Design review of a nanobody against a Spirosoma lipocalin-like protein

Target, a lipocalin-like protein from Spirosoma: MKQYLSLVVATLFVISACKTNAPVPETDLTLGLTGVYPLTSYQSGAVVRPLPDGAYSMKFTTSRLDNTHLSAVLTVTETPGSFDVATYTFELTRGSTADSLVNVSVQGTPVGSMSARTMDVTVQWDGRTRRVKAAR

Starting nanobody, numbered sequentially along the chain: EVQLVESGGGVVQPGGSLRLSCAASGSISDDYYMAWYRQAPGKQRELVALISSRGNTNSADSVKGRFTISRVNAKDTVYLQMNSLRPEDTALYYCYMFQFGEPPFSHYWGQGTLVTVSS

The site spans strands and loops of the target. At the start, the binder's CDR1 and CDR2 meet the target's Asp126, Arg128 and Arg130, its framework rests on Pro80, Gly81 and Phe83, and its CDR3 reaches Tyr42, Arg49, Tyr56 and Glu78. All structures and binding effects here are computed, not measured. Each step substitutes binder residues in the reference, the best design so far.

Under Glu102 to Pro, in CDR3, predicted affinity goes up sharply. Glutamate only grazes the target's Val47 and proline makes no steady contact, so the benefit is probably indirect, perhaps a stiffer loop. Elsewhere, binder Tyr33 gains packing on the target's Trp125, and binder Tyr37 packs and hydrogen-bonds at its Gly81. This becomes the reference.

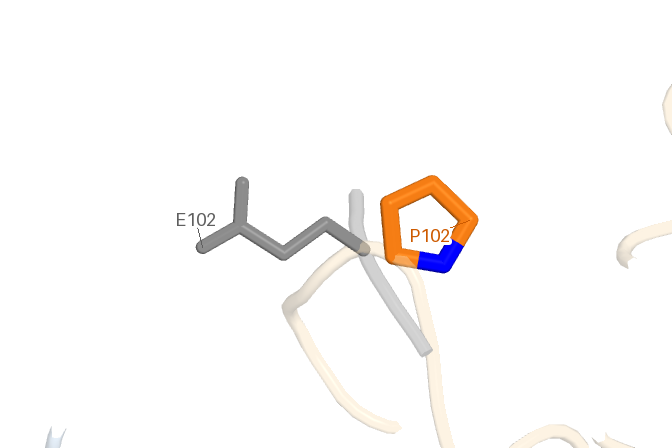
Glu102 to Pro, old side chain gray and new orange, with the old binder laid onto the new pose and no target residue (otherwise blue) near enough to draw. Only one of the repeated predictions is pictured each time, with dashes for its possible hydrogen bonds; the text goes by what most predictions agree on, which may be fewer bonds.

What Asn58 to Arg in CDR2 and Phe105 to Trp in CDR3 do together is boost predicted binding. Asparagine has no steady contact, whereas arginine lies against the target's Asp84 and hydrogen-bonds to its backbone. Tryptophan keeps phenylalanine's packing on the target's Tyr42, Leu51 and Met58 and adds Arg49 and Tyr56, while its backbone hydrogen bond moves from Asp53 to Tyr56. The larger ring plausibly covers this greasy patch better, though either substitution could be responsible. Both are carried forward.

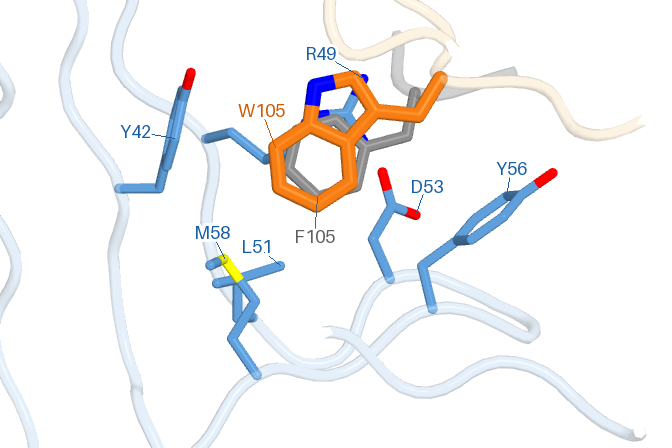
Phe105 to Trp, with target Tyr42, Arg49, Leu51, Asp53, Tyr56 and Met58.

Next come Arg58 to Ile and Pro103 to Ile, and modelled binding is down against the reference. Ile58, with no side-chain donor, loses the hydrogen bond and only brushes the target's Asp84. Ile103 trades proline's packing on the target's Val47 for a glancing contact with Arg49. Neither is kept.

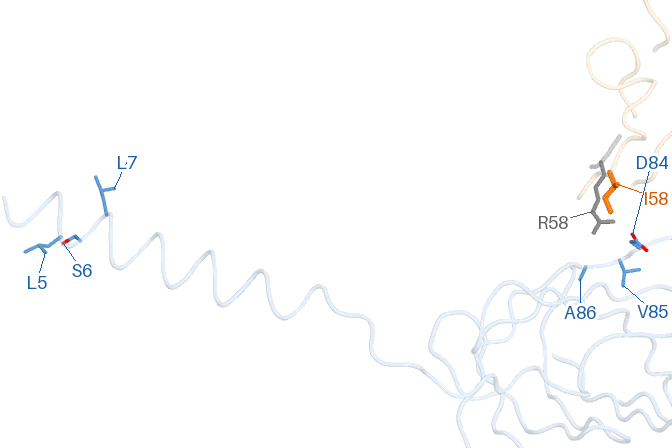
Arg58 to Ile, with target Asp84, Val85 and Ala86, and Leu5 to Leu7.

For Trp105 to Val with Ser106 to Gly, the predicted consequence is a large loss. Of tryptophan's target partners, valine retains only Arg49, suggesting that a small hydrophobe cannot span the patch. Glycine gives up just a faint contact with the target's Tyr56, but may also loosen the loop. The reference stands.

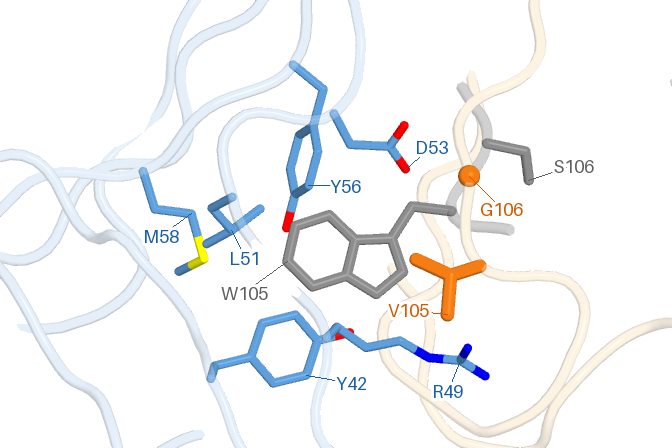
Trp105 to Val and Ser106 to Gly, with target Tyr42, Arg49, Leu51, Asp53, Tyr56 and Met58.

With Tyr96 to Asn and Trp105 to Gln, the computed direction of binding is steeply downward. Asn96 exchanges tyrosine's hydrogen bond to the target's Glu78, and its packing there and on Phe83, for contact with Tyr56. Polar Gln105 finds no steady partner and the pose shifts. The pair is dropped.

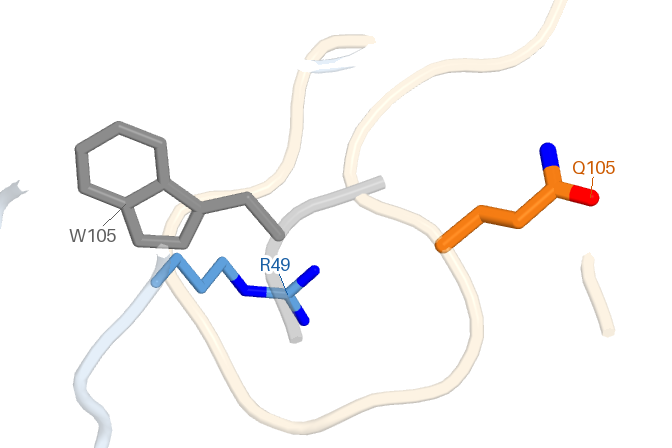
Trp105 to Gln, with target Arg49 and the old binder laid onto the new pose.

As far as predicted binding goes, Tyr33 to Gly in CDR1 with Arg58 to Trp is highly detrimental. Glycine removes a ring that packs on the target's Phe83 and Val85, and tryptophan replaces the arginine at its Asp84. The variant has no reliable pose from which to read new contacts, and is discarded.

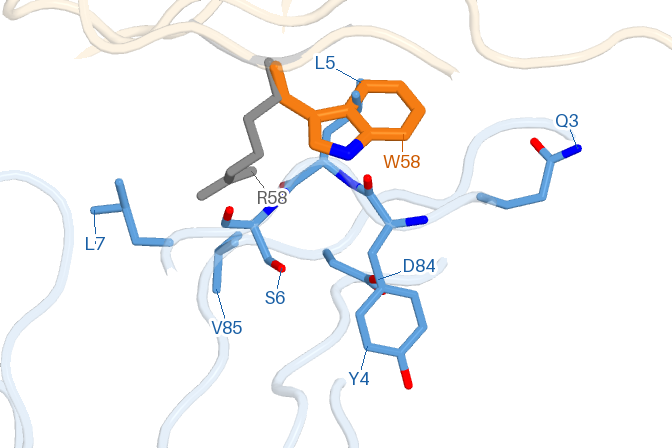
Arg58 to Trp laid onto the earlier pose, with target Asp84, Val85 and Gln3 to Leu7.

Under Arg54 to Leu, in CDR2, predicted affinity falls sharply. Arginine hydrogen-bonds to the backbone of the target's Asp126 and packs on Asp126 and Gly127. Leucine packs on Asp126 and Arg128 but loses that bond, the pose shifts, and binder Asp30 loses its salt bridge to Arg128. Arginine's hydrogen bond seems to outweigh the cost of a like charge near the target's Arg128. Arg54 stays.

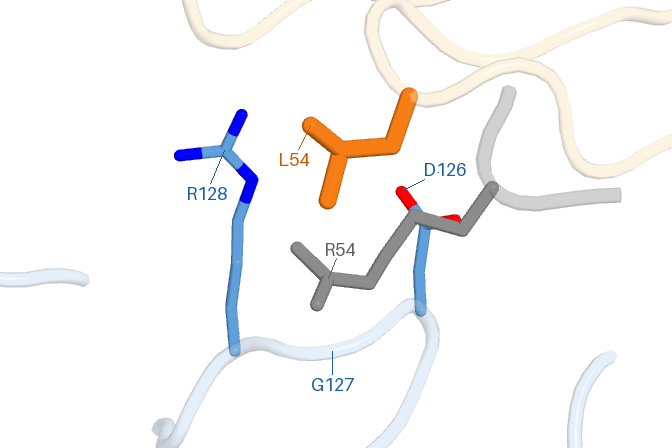
Arg54 to Leu, with target Asp126, Gly127 and Arg128.

Asp30 to Glu and Tyr33 to Leu together greatly reduce modelled binding. Glutamate keeps the charge that pairs with the target's Arg128 but lengthens its reach, and leucine removes the aromatic ring from the target's Phe83 and Val85. No dependable pose emerges to show which matters, and neither is kept.

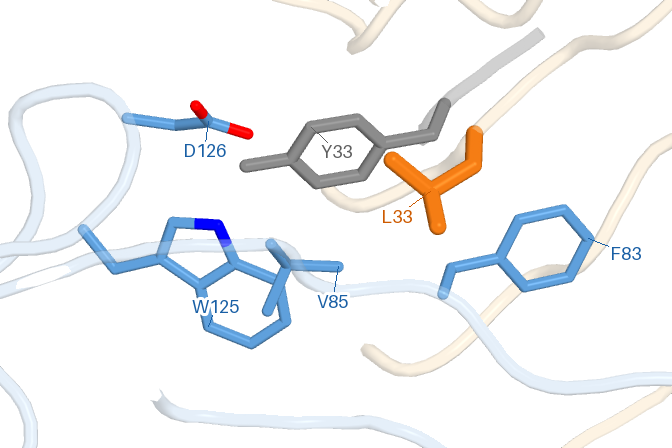
Tyr33 to Leu, with target Phe83, Val85, Trp125 and Asp126.

Arg54 to Lys and Ser106 to Tyr put predicted binding far below the reference. Lysine still packs on the target's Asp126 and keeps the like charge near Arg128, but lacks arginine's hydrogen bond, and binder Asp30 again loses its salt bridge. Charge alone appears insufficient here. Tyr106, like serine, only skims the target's Tyr56. Both are dropped.

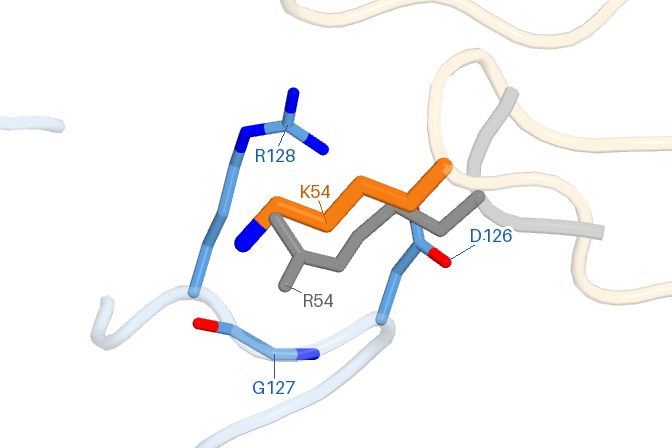
Arg54 to Lys, with target Asp126, Gly127 and Arg128.

For Tyr96 to Pro, the prediction is essentially no difference. Proline loses tyrosine's contacts with the target's Glu78 and Phe83, while binder Phe98 picks up packing on Glu78, perhaps compensating. Tyr96 stays, but looks dispensable, which points toward Gln105 as the likelier cause of the earlier loss with Asn96.

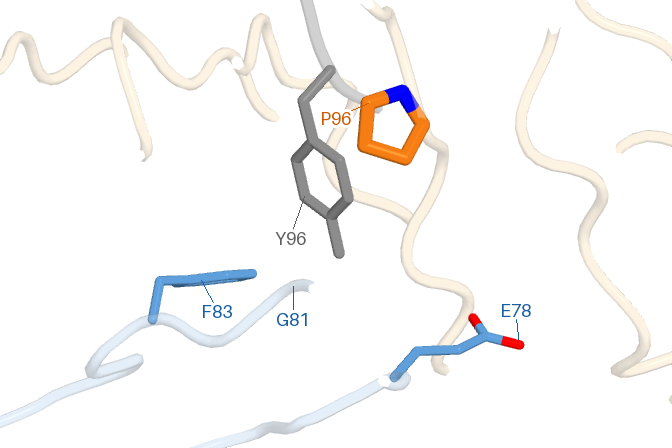
Tyr96 to Pro, with target Glu78, Gly81 and Phe83.

With Arg58 to Lys and Trp105 to Phe, predicted binding moves downward. Lysine hardly reaches the target's Asp84 and loses the backbone hydrogen bond. Phenylalanine keeps most of the packing but gives up the target's Met58 and the backbone bond to Tyr56. The loss is milder than with valine or glutamine at 105, consistent with a preference for a ring. The reference is unchanged.

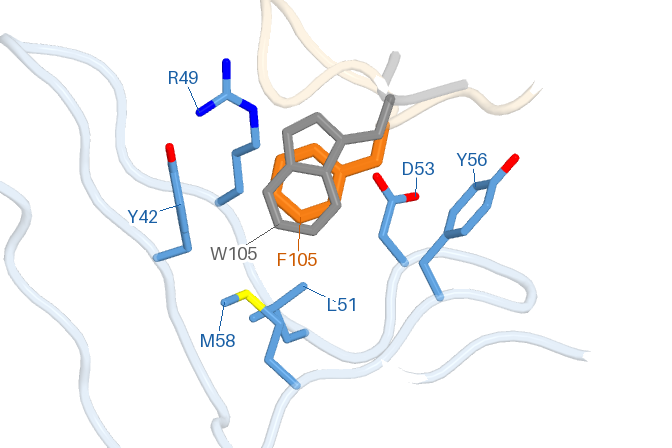
Trp105 to Phe, with target Tyr42, Arg49, Leu51, Asp53, Tyr56 and Met58.

Tyr33 to Trp with Arg54 to Lys is detrimental to computed binding. Tryptophan preserves the packing on the target's Phe83 and Val85, while lysine again misses the hydrogen bond to its Asp126, making lysine the likelier cause. Neither is carried forward.

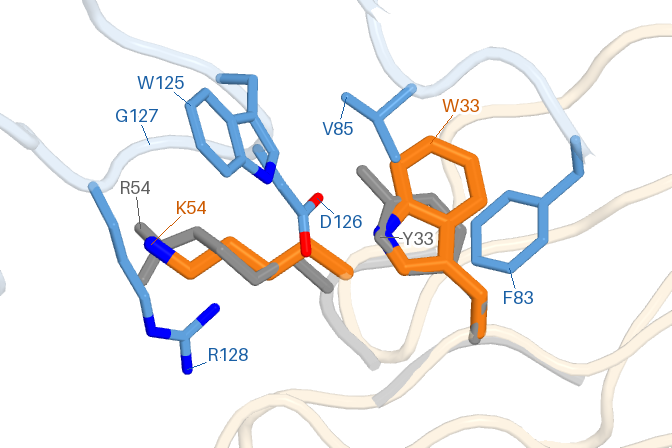
Tyr33 to Trp and Arg54 to Lys, with target Phe83, Val85 and Trp125 to Arg128.

Under Asp31 to Val and Tyr33 to Phe, expected affinity drops steeply. Valine removes the charge that bridges to the target's Arg128 and Arg130, whereas phenylalanine removes only a hydroxyl. The charge is the more obvious suspect, but the pose is too uncertain to confirm it. The pair is discarded.

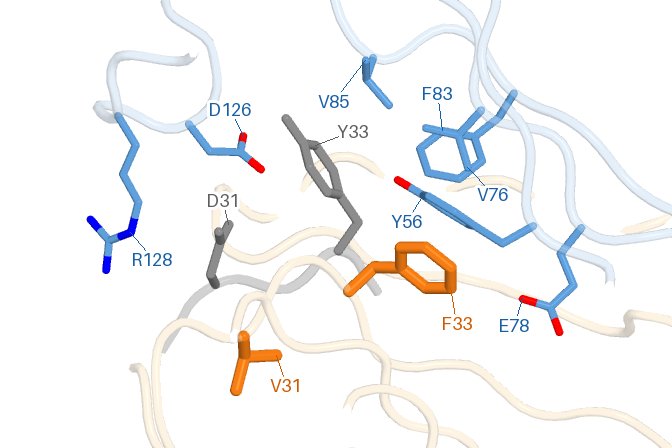
Asp31 to Val and Tyr33 to Phe, with target residues including Phe83, Val85, Asp126 and Arg128.

Asn56 to Arg and Trp105 to Glu greatly weaken predicted binding. Despite its opposite charge, arginine only grazes the target's Asp126, to which asparagine hydrogen-bonds. Glu105 makes no steady contact, as might be expected of an acid offered to a largely hydrophobic patch, and the pose shifts. Neither is kept.

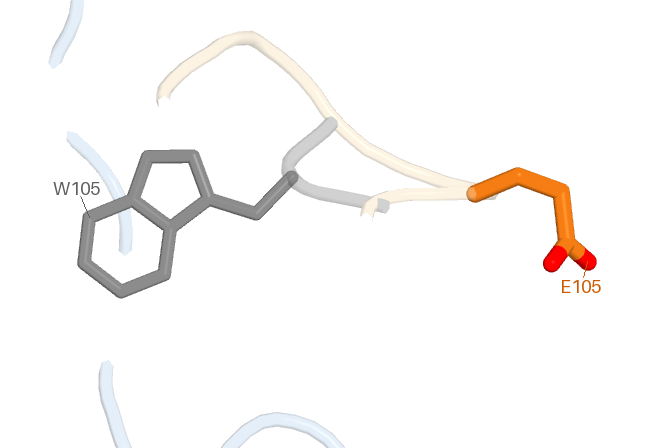
Trp105 to Glu, with the old binder laid onto the new pose and no target residue near enough to draw.

Gly101 to Pro and Pro104 to Arg, both in CDR3, put modelled binding above the reference. Where glycine has no steady contact, Pro101 packs on the target's Tyr42 and Arg49 and forms a backbone hydrogen bond to Tyr42. Arg104 loses proline's slight touch on Arg49 and finds no partner. Binder Trp105 leaves the target's Arg49 and gains a hydrogen bond and packing at Asp53. The contacts point to Pro101, though it is not tested alone. The pair enters the reference.

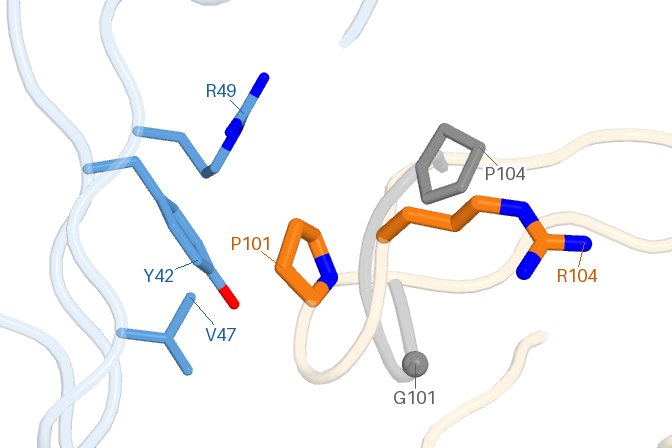
Gly101 to Pro and Pro104 to Arg, with target Tyr42, Val47 and Arg49.

For His107 to Ser, in CDR3, the computed consequence is no real difference. Serine keeps histidine's hydrogen bonds to the target's Tyr56 and Glu78 without its packing, suggesting that polar bonding matters more here than bulk. His107 stays.

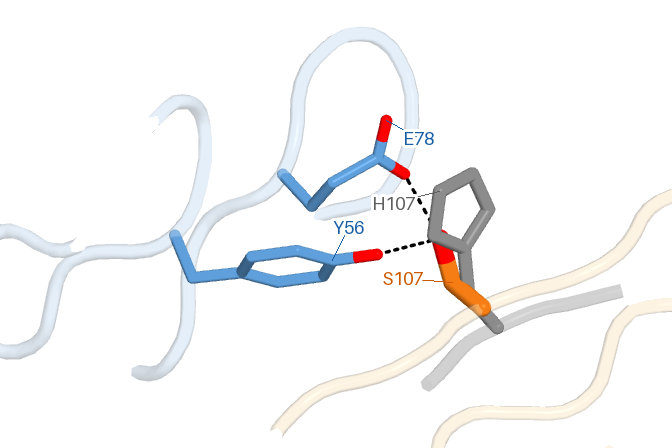
His107 to Ser, with target Tyr56 and Glu78.

The best design carries Arg58, Pro101, Pro102, Arg104 and Trp105. It has a confidently modelled interface and is predicted to bind far better than the start.

Final nanobody: EVQLVESGGGVVQPGGSLRLSCAASGSISDDYYMAWYRQAPGKQRELVALISSRGNTRSADSVKGRFTISRVNAKDTVYLQMNSLRPEDTALYYCYMFQFPPPRWSHYWGQGTLVTVSS

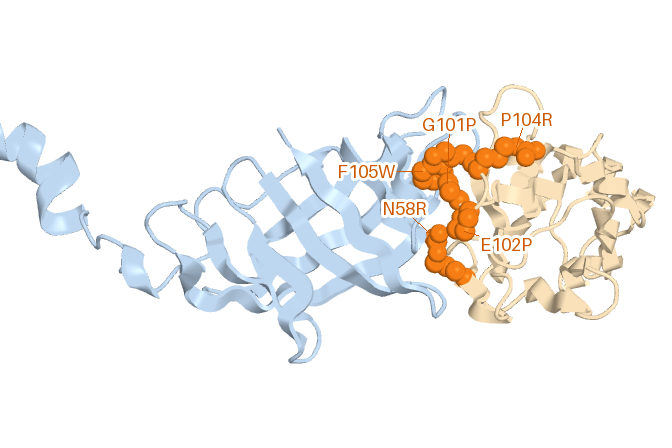
The final complex, target pale blue and binder pale orange, with side chains that differ from the start as orange spheres.

The predictions favor a large aromatic at binder position 105, over the target's Tyr42, Leu51, Tyr56 and Met58, with prolines at 101 and 102 and the untested Phe98 and Phe100 packing nearby. They favor arginine at 54 for the target's Asp126 backbone and, less certainly, at 58 for its Asp84 backbone. Evidence from paired substitutions also supports keeping binder Asp30 and Asp31 opposite the target's Arg128 and Arg130, Asn56 at its Asp126, and tyrosine or possibly tryptophan at 33 against its Phe83. Binder positions 96 and 107 look more tolerant. The changes to avoid, by these predictions, are small, polar or acidic side chains at 105, lysine or hydrophobes in place of either CDR2 arginine, and loss of the ring or acids in CDR1.